# A nanobody interface on a bacterial thioesterase

## The starting interface

The target was a bacterial thioesterase, and the binder was a nanobody (VHH).

Target sequence: MARIRLDIPEGLPFVTEVTVRVGDLNYGNHLGNDALLGLLHEARLQFLASLGWSEMDVGGQASIMADAAIVYKSQGRRGDRLRIEVGAGDLTGSGFDVLYRVSQADTGVLVALAKTALVLFDYAQGRPVRLSDDVRARLEGLSA

Starting design: EVQLVESGGGLVQAGGSLRLSCVASGIDEPLLLMAWYRQPPGNERDWVATILGDRTYYADSVKGRFTVSRDNAKNTLYLQMNSLEPEDTATYYCWDNENDIWGQGTLVTVSS

Predicted complex (target, then binder):
């Protein structure tokens, strides 16, 4: 079976920290896949907020997640402090990738690499929409 | 290099049907989000239909008459256009989200 590989650069511009709680654990007593997506979602909201945006307001448009990929490197346990680095990846016509590096805050051991593809969505029209020039320019400034 | 080539346009009587094709070449993976746009003579390019995975979206003016679909084995996006009206006359363009590229277009002329 071919493994997913993610090329996530170091030094992403936004950093936050979350603590693994008992509600985040799967039956095997490790950070669960669903819980990890939830932690990434929180980090993504903070990243967007740092740009003056929100999930419902990226230059006046909402966003939806078109796909996600996660590569799990090591296990997380209750009480672990996780450092989540977040940044923007390549732009598409209607959106952009959000990139994540998740590591143990105290040791630096890599826990996961992830990418979520965001697509701008107009709820009034009920459809995906293309990036405006303003949003594209803002994101291109971050990627440089 | 990713390229999109549309075909299937032509002259058709009002009430008729056409099927447009857009063949994508130079891709390693199926394209998740693609769309059809059209540019009526002397006007700006208007959105027609989008496919995102297995979900489809249509402009109000074409709902119930047009169907977007694709064949990933052939890397081909289709637009089935039924009950054509003269107002559907335009150059139709295929667009790919991943690479933000357009095809060269195929002309559809609907006569009354």
């Amino acid at each position: 079976m071919a493994r997913i590989r993610l090329d996530i650069p170091e030094g992403l511009p936004f950093v936050t920290e979350v603590t693994v709680r008992v509600g985040d654990l799967n039956y095997g007593n490790h950070l669960g896949n669903d819980a990890l997506l939830g932690l990434l979602h929180e980090a993504r909201l903070q990243f967007l907020a740092s740009l003056g945006w929100s999930e419902m307001d990226v230059g006046g448009q909402a966003s939806i997640m078109a796909d996600a990929a996660i590569v799990y490197k090591s296990q997380g346990r209750r009480g672990d402090r996780l450092r989540i680095e977040v940044g923007a990846g390549d732009l598409t016509g209607s959106g952009f990738d959000v990139l994540y590096r998740v590591s143990q805050a105290d040791t630096g051991v890599l826990v996961a690499l992830a990418k979520t593809a965001l697509v701008l969505f107009d709820y009034a029209q009920g459809r995906p929409v293309r990036l405006s020039d303003d949003v594209r320019a803002r994101l291109e400034g971050l990627s440089a | 290099e990713v390229q999109l080539v549309e075909s299937g346009g032509g002259l058709v009587q009002a009430g008729g049907s056409l099927r447009l094709s857009c063949v994508a070449s130079g891709i390693d993976e199926p394209l998740l989000l693609m769309a059809w746009y059209r540019q009526p003579p002397g006007n700006e390019r208007d959105w027609v239909a989008t496919i995102l995975g297995d979900r489809t979206y249509y402009a109000d003016s074409v709902k119930g008459r047009f169907t977007v679909s694709r064949d990933n084995a052939k890397n081909t996006l289709y637009l089935q256009m039924n009950s054509l009206e003269p107002e559907d006359t335009a150059t139709y363009y295929c667009w790919d989200n991943e690479n933000d590229i357009w095809g060269q277009g195929t002309l559809v002329t609907v006569s009354s």

All structures, and all gains, losses and ties in affinity, were computed rather than measured. Numbering runs sequentially along each chain and follows no antibody scheme.

The nanobody lay across several target strands and a neighboring loop. In CDR1, L32 packed on target A66 and L33 on target V119. Y57 of CDR2 covered target F121, G126, R127 and P128, with framework W47 also against R127. In CDR3, N97 hydrogen-bonded to the target's T92–S94 loop, W95 rested on target G93 and R130, and D100 formed salt bridges with target R130 and R136.

Each trial was built on, and compared with, the best design so far, called the working design. Edited positions always belong to the binder.

## CDR3 and the flanking binder loops

Trial 1 changed N to S at position 97 and D to S at position 100. N97 had hydrogen-bonded to target T92, G93 and S94, while D100 had paired with target R130 and R136. Predicted affinity fell sharply, and the variant could not be placed reliably on the target. Serine may have been too short to replace either set of polar contacts.

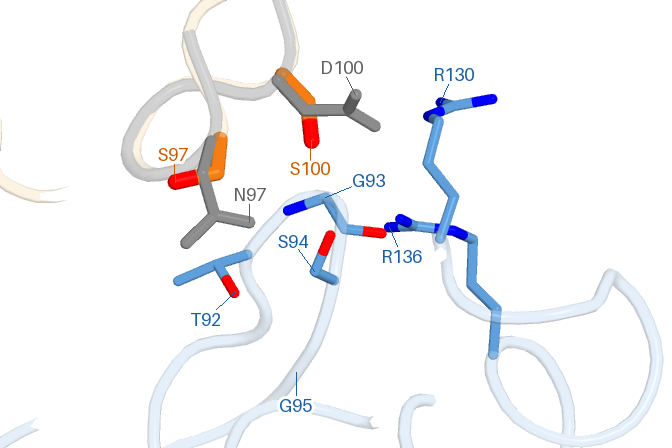
N to S at positions 97 and 100, overlaid on the earlier pose near target T92–G95, R130 and R136, with old side chains gray, new ones orange and target residues blue. These views use one predicted model apiece and draw its polar contacts as dashes; the text follows the consensus of the predictions, so the two can differ.

Trial 2 combined L to T at position 52, which had grazed target I64, A66 and P128, with N to Y at position 97, the loop's hydrogen-bonding partner. The result was a large fall in predicted affinity. No dependable pose emerged, perhaps because a tyrosine ring could not fit where the small amide had met the target backbone.

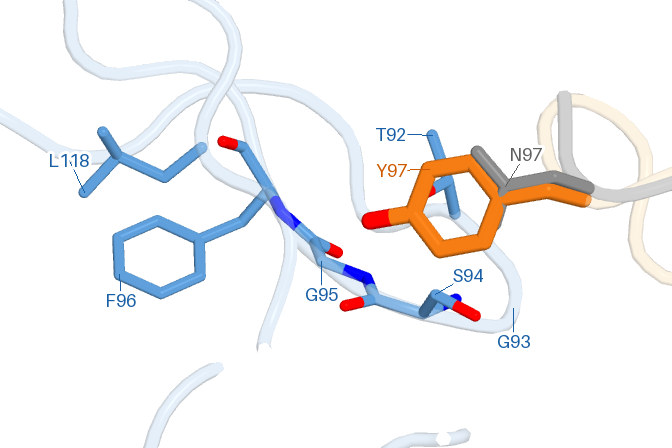
N to Y at position 97, overlaid on the earlier pose beside target T92–F96 and L118.

Trial 3 changed T to M at position 50 and E to N at position 98. T50 had only brushed target P128, and E98 target L91 and T92. Predicted affinity dropped steeply, leaving the binding mode uncertain. Such faint original contacts did not explain the loss.

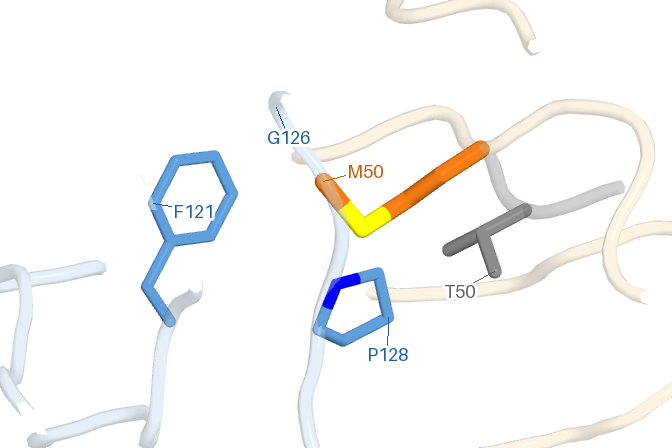
T to M at position 50, with target F121, G126 and P128.

Trial 4 paired L to Q at position 32, which had rested on target A66, with D to E at position 100, the partner of target R130 and R136. Predicted affinity fell far below that of the working design, and no clear pose was found. Glutamine may have suited the nonpolar A66 poorly, or the longer acid may have been misplaced despite keeping its charge.

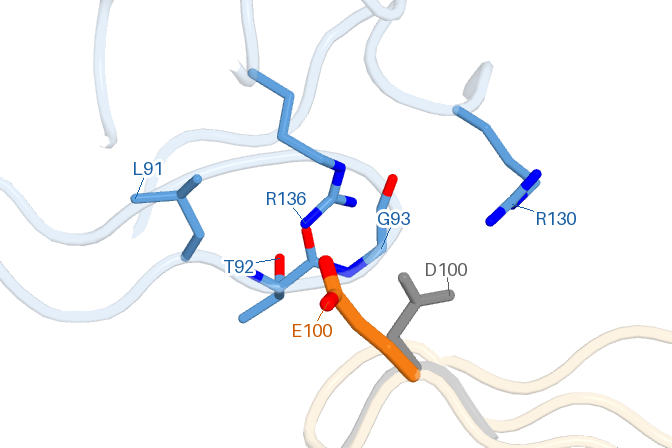
D to E at position 100, overlaid on the earlier pose near target L91–G93, R130 and R136.

Trial 5 changed N to L at position 97 and D to E at position 100, the residues that had held the target loop and the nearby arginines. A large fall in predicted affinity followed, with the pose unresolved. Leucine resembles asparagine in size but has no side-chain hydrogen bonds to offer, a plausible cost beside exposed backbone.

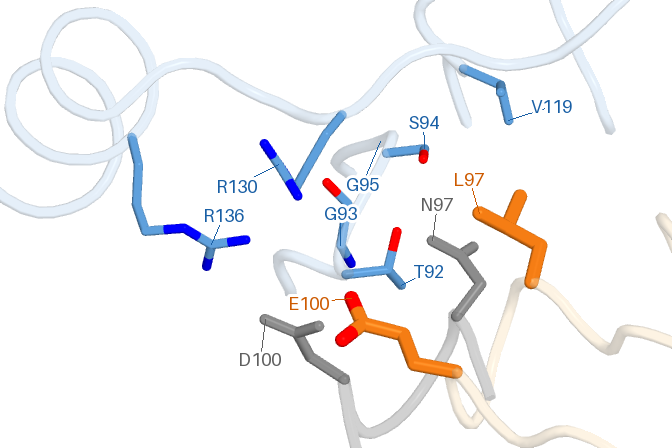
N to L at position 97 and D to E at position 100, with target T92–G95, R130 and R136.

## Side chains facing the target strands

Trial 6 changed L to Y at position 32 and L to F at position 33, where the leucines had packed on target A66 and V119, respectively. Predicted affinity fell heavily. The variant had no trustworthy placement, possibly because adjacent rings were too bulky together against the strands.

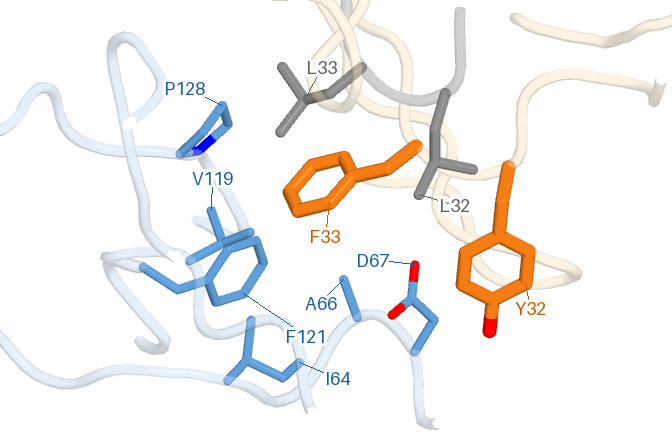
L to Y at position 32 and L to F at position 33, with target A66, D67, V119 and P128.

Trial 7 made L to F at position 52, in light contact with target I64, A66 and P128, and W to V at position 95, which had lain against target G93 and R130. Predicted affinity was much lower, and the pose was ill defined. Valine probably could not replace the broad indole face against arginine, although crowding at position 52 may also have mattered.

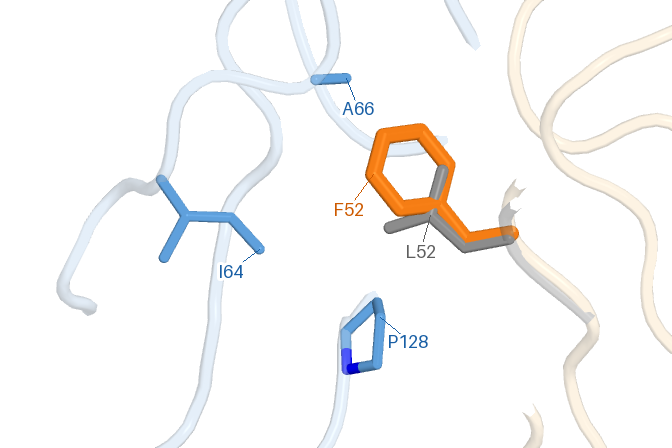
L to F at position 52, overlaid on the earlier pose with target I64, A66 and P128.

## The T92–S94 loop and the patch around P128

Trial 8 changed P to D at position 30, which had no lasting target contact, and N to D at position 97, which had hydrogen-bonded to the target loop. Predicted affinity rose, and both edits entered the working design. D30 stayed clear of the target, while D97 kept the loop hydrogen bonds and added another to target S94. A carboxylate of asparagine's size likely suited the loop's hydroxyl and backbone NH groups, though a contribution from D30 could not be excluded.

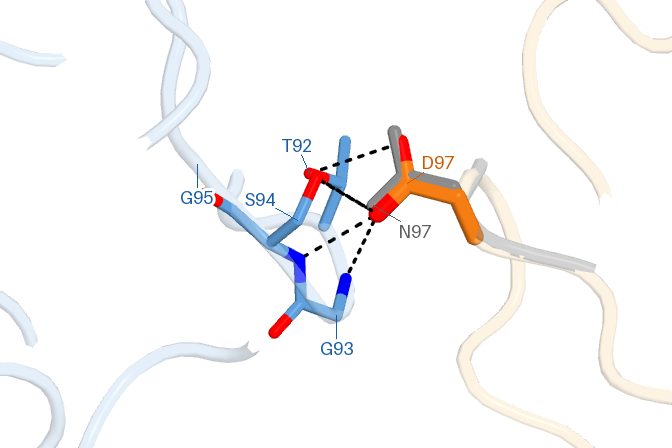
N to D at position 97, with target T92, G93, S94 and G95.

Trial 9 combined Y to K at position 57 with D to T at position 100. Y57 had covered target F121, R127 and P128, and D100 had paired with target R130 and R136. Predicted affinity fell sharply, with no credible pose. Lysine removed a flat packing surface and brought positive charge toward R127, either of which could have hurt.

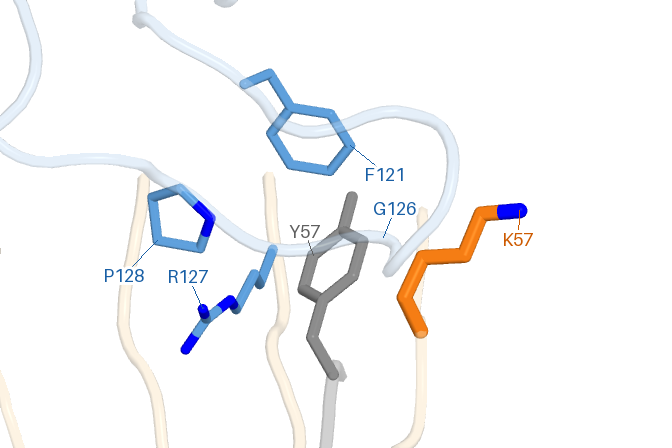
Y to K at position 57, with target F121, G126, R127 and P128.

Trial 10 changed D to S at position 97 and D to T at position 100, replacing the acids that had engaged the target loop and arginines. The fall in predicted affinity was large, and the binder's placement became uncertain. As in trial 1, short hydroxyl side chains appeared to be poor substitutes for this pair.

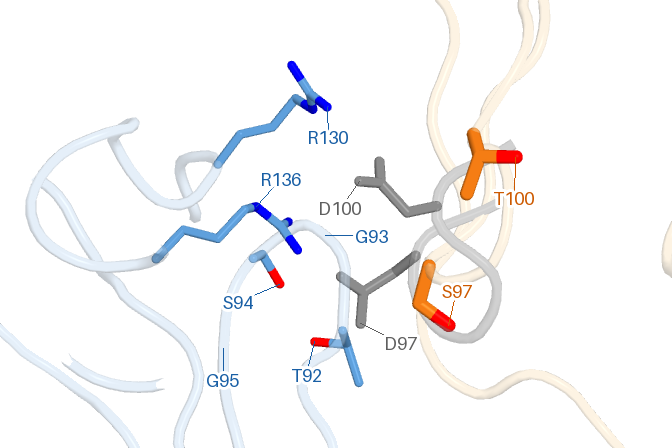
D to S at position 97 and D to T at position 100, overlaid on the earlier pose near target T92–G95, R130 and R136.

Trial 11 changed R to S at position 55, which had grazed target M65, and D to P at position 97, which had bonded to the target loop. Predicted affinity dropped steeply. The binder shifted: P97 and L33 packed on target P128, L52 met target I64, and T50 hydrogen-bonded to the backbone of target G126. S55 made no stable contact, and Y57 left its patch. Proline lacks both a polar side chain and a backbone NH, so it probably could not hold the loop.

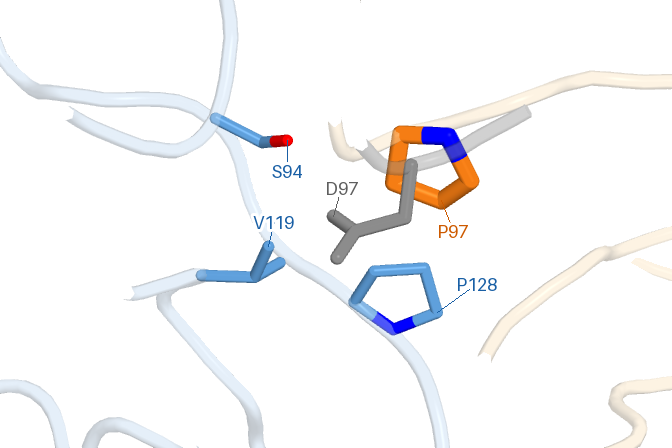
D to P at position 97, with the old binder overlaid on the new pose near target S94, V119 and P128.

Trial 12 paired Y to F at position 57, on target F121, R127 and P128, with D to L at position 97, on the target loop. Predicted affinity fell by a wide margin, and no reliable pose remained. Because phenylalanine preserved the ring, the loss of polar contacts at position 97 was the likelier cause.

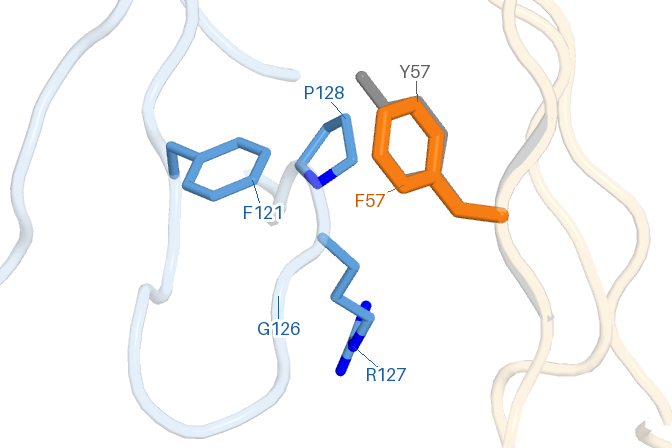
Y to F at position 57, overlaid on the earlier pose with target F121, G126, R127 and P128.

## The A66 strand and the interface rim

Trial 13 changed D to E at position 28, which had no persistent target contact, and L to F at position 33, which had packed on target V119. Predicted affinity fell. E28 remained out of contact, F33 lay on target S94 and P128 instead of V119, and Y57 lost target F121. The larger ring may have disturbed neighboring packing.

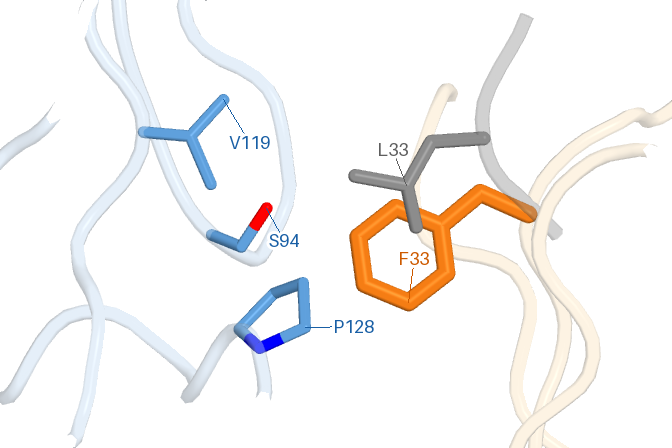
L to F at position 33, with target S94, V119 and P128.

Trial 14 made G to L at position 53 and D to M at position 100. G53 had made no stable contact, whereas D100 had packed on target G93 and formed salt bridges with target R130 and R136. Predicted affinity rose, and both edits were carried forward. L53 packed on target A66, and M100 on target T92 and G93. Binder L33 moved from target V119 to P128, L52 took up V119, framework Y37 hydrogen-bonded to target R130, and W95 lost target G93. The salt bridges were thus dispensable in this combination, perhaps because new nonpolar packing and the Y37 bond compensated.

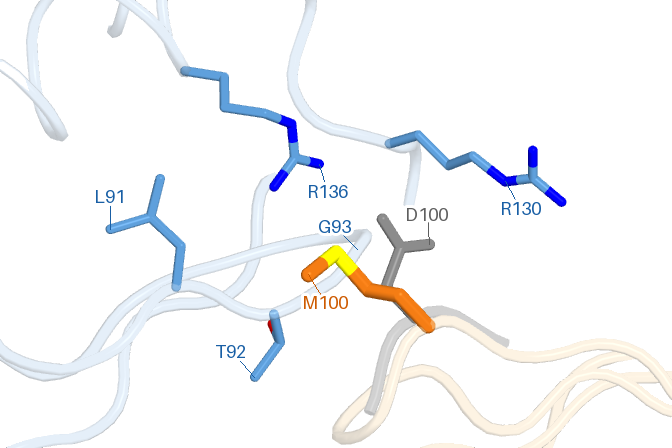
D to M at position 100, with target L91–G93, R130 and R136.

Trial 15 changed T to L at position 56, which had no regular target contact, and E to D at position 98, which by then packed on target T92. Predicted affinity increased, and the working design took both edits. L56 made no lasting contact, and D98 only skimmed target L91 and T92, so the contacts did not account for the gain.

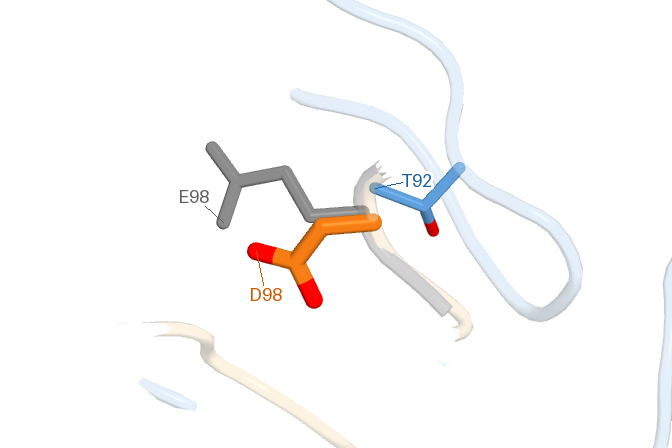
E to D at position 98, beside target T92.

Trial 16 combined R to M at position 55 with Y to W at position 57. In the working design, R55 hydrogen-bonded to the backbone of target M65 and A66, and Y57 covered target F121, R127 and P128. Predicted affinity fell sharply. W57 kept that packing and added a hydrogen bond to the backbone of target G126, but M55 lost contact, as did Y37 with target R130 and L53 with target A66. Losing arginine's hold on the strand was a plausible cause, though the larger ring may also have displaced the binder.

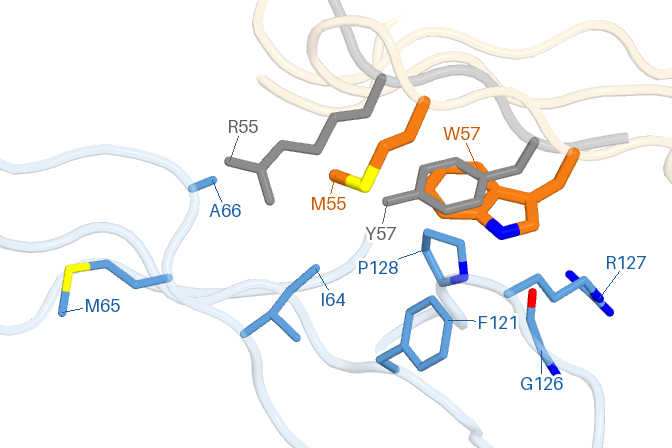
R to M at position 55 and Y to W at position 57, with target M65, A66, F121 and G126–P128.

Trial 17 changed L to F at position 32 and L to W at position 53, both of which had packed on target A66. Predicted affinity was essentially unchanged, and the working design was retained. Both rings kept A66, F32 reached target V119, and W53 hydrogen-bonded to target D67. L52 also gained A66, while L33 lost target P128. This area seemed to have room for aromatic side chains, but the added contacts brought no net benefit.

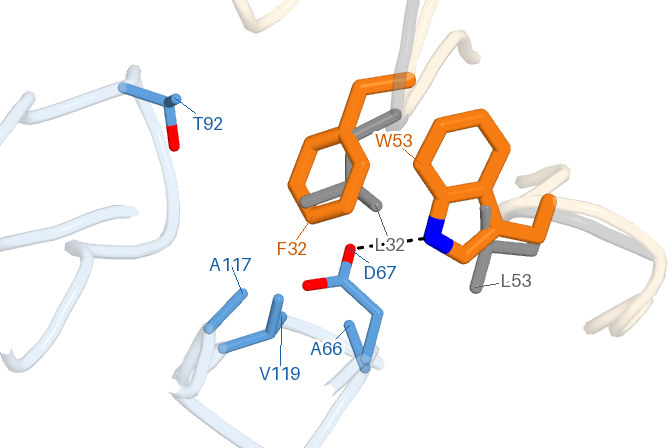
L to F at position 32 and L to W at position 53, with target A66, D67, A117 and V119.

Trial 18 changed Y to V at position 57, the ring on target F121, R127 and P128, and D to E at position 97, the acid bonded to target T92–S94. Predicted affinity dropped far below that of the working design, and the pose could not be established. Valine probably covered too little of the patch, and glutamate may have overshot the loop's hydrogen-bond donors.

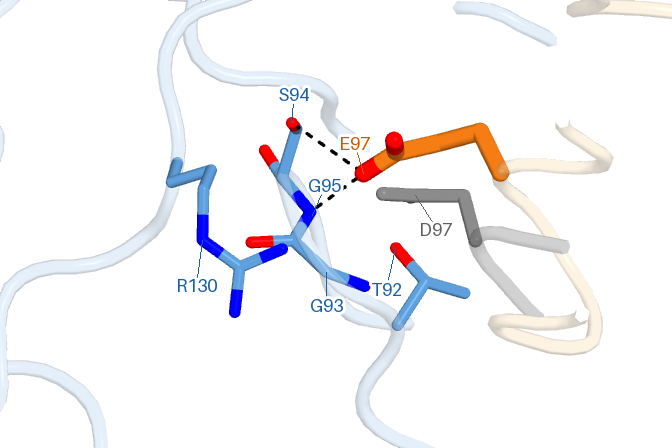
D to E at position 97, with target T92–G95 and R130.

## The final interface

The best design came from trial 15 and carried D30, L53, L56, D97, D98 and M100. Its predicted affinity was far above that of the starting design, and its interface was modelled with confidence.

Final design: EVQLVESGGGLVQAGGSLRLSCVASGIDEDLLLMAWYRQPPGNERDWVATILLDRLYYADSVKGRFTVSRDNAKNTLYLQMNSLEPEDTATYYCWDDDNMIWGQGTLVTVSS

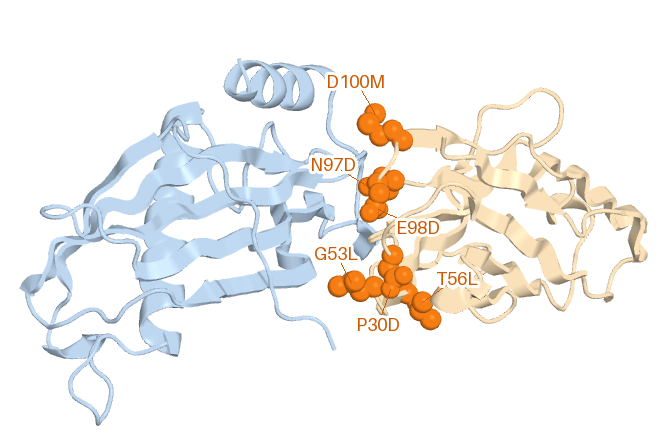
The whole final complex, with the target pale blue, the binder pale orange and side chains that differ from the start as orange spheres.

Because edits came in pairs, preferences at single positions remained inferences. The predictions favored a compact hydrogen-bond acceptor at binder position 97, with aspartate engaging the target's T92–S94 loop. They also favored Y57 over target F121, R127 and P128, alongside W47, and R55 against the backbone of target M65 and A66. Leucines at positions 32, 33, 52 and 53 suited the nonpolar surface of target A66, V119 and P128, although F32 and W53 were tolerated together. Binder W95, W102 and Y37 surrounded target R130, and M100 packed on target T92, G93 and R136 with no need for a charge.

The predictions argued against S, Y, L, P or E at position 97, against S, T or E at position 100, and against phenylalanine at position 33. Every variant that replaced R55, Y57 or W95 also fell sharply in predicted affinity, so the safer course was to keep those side chains and add nonpolar packing around them.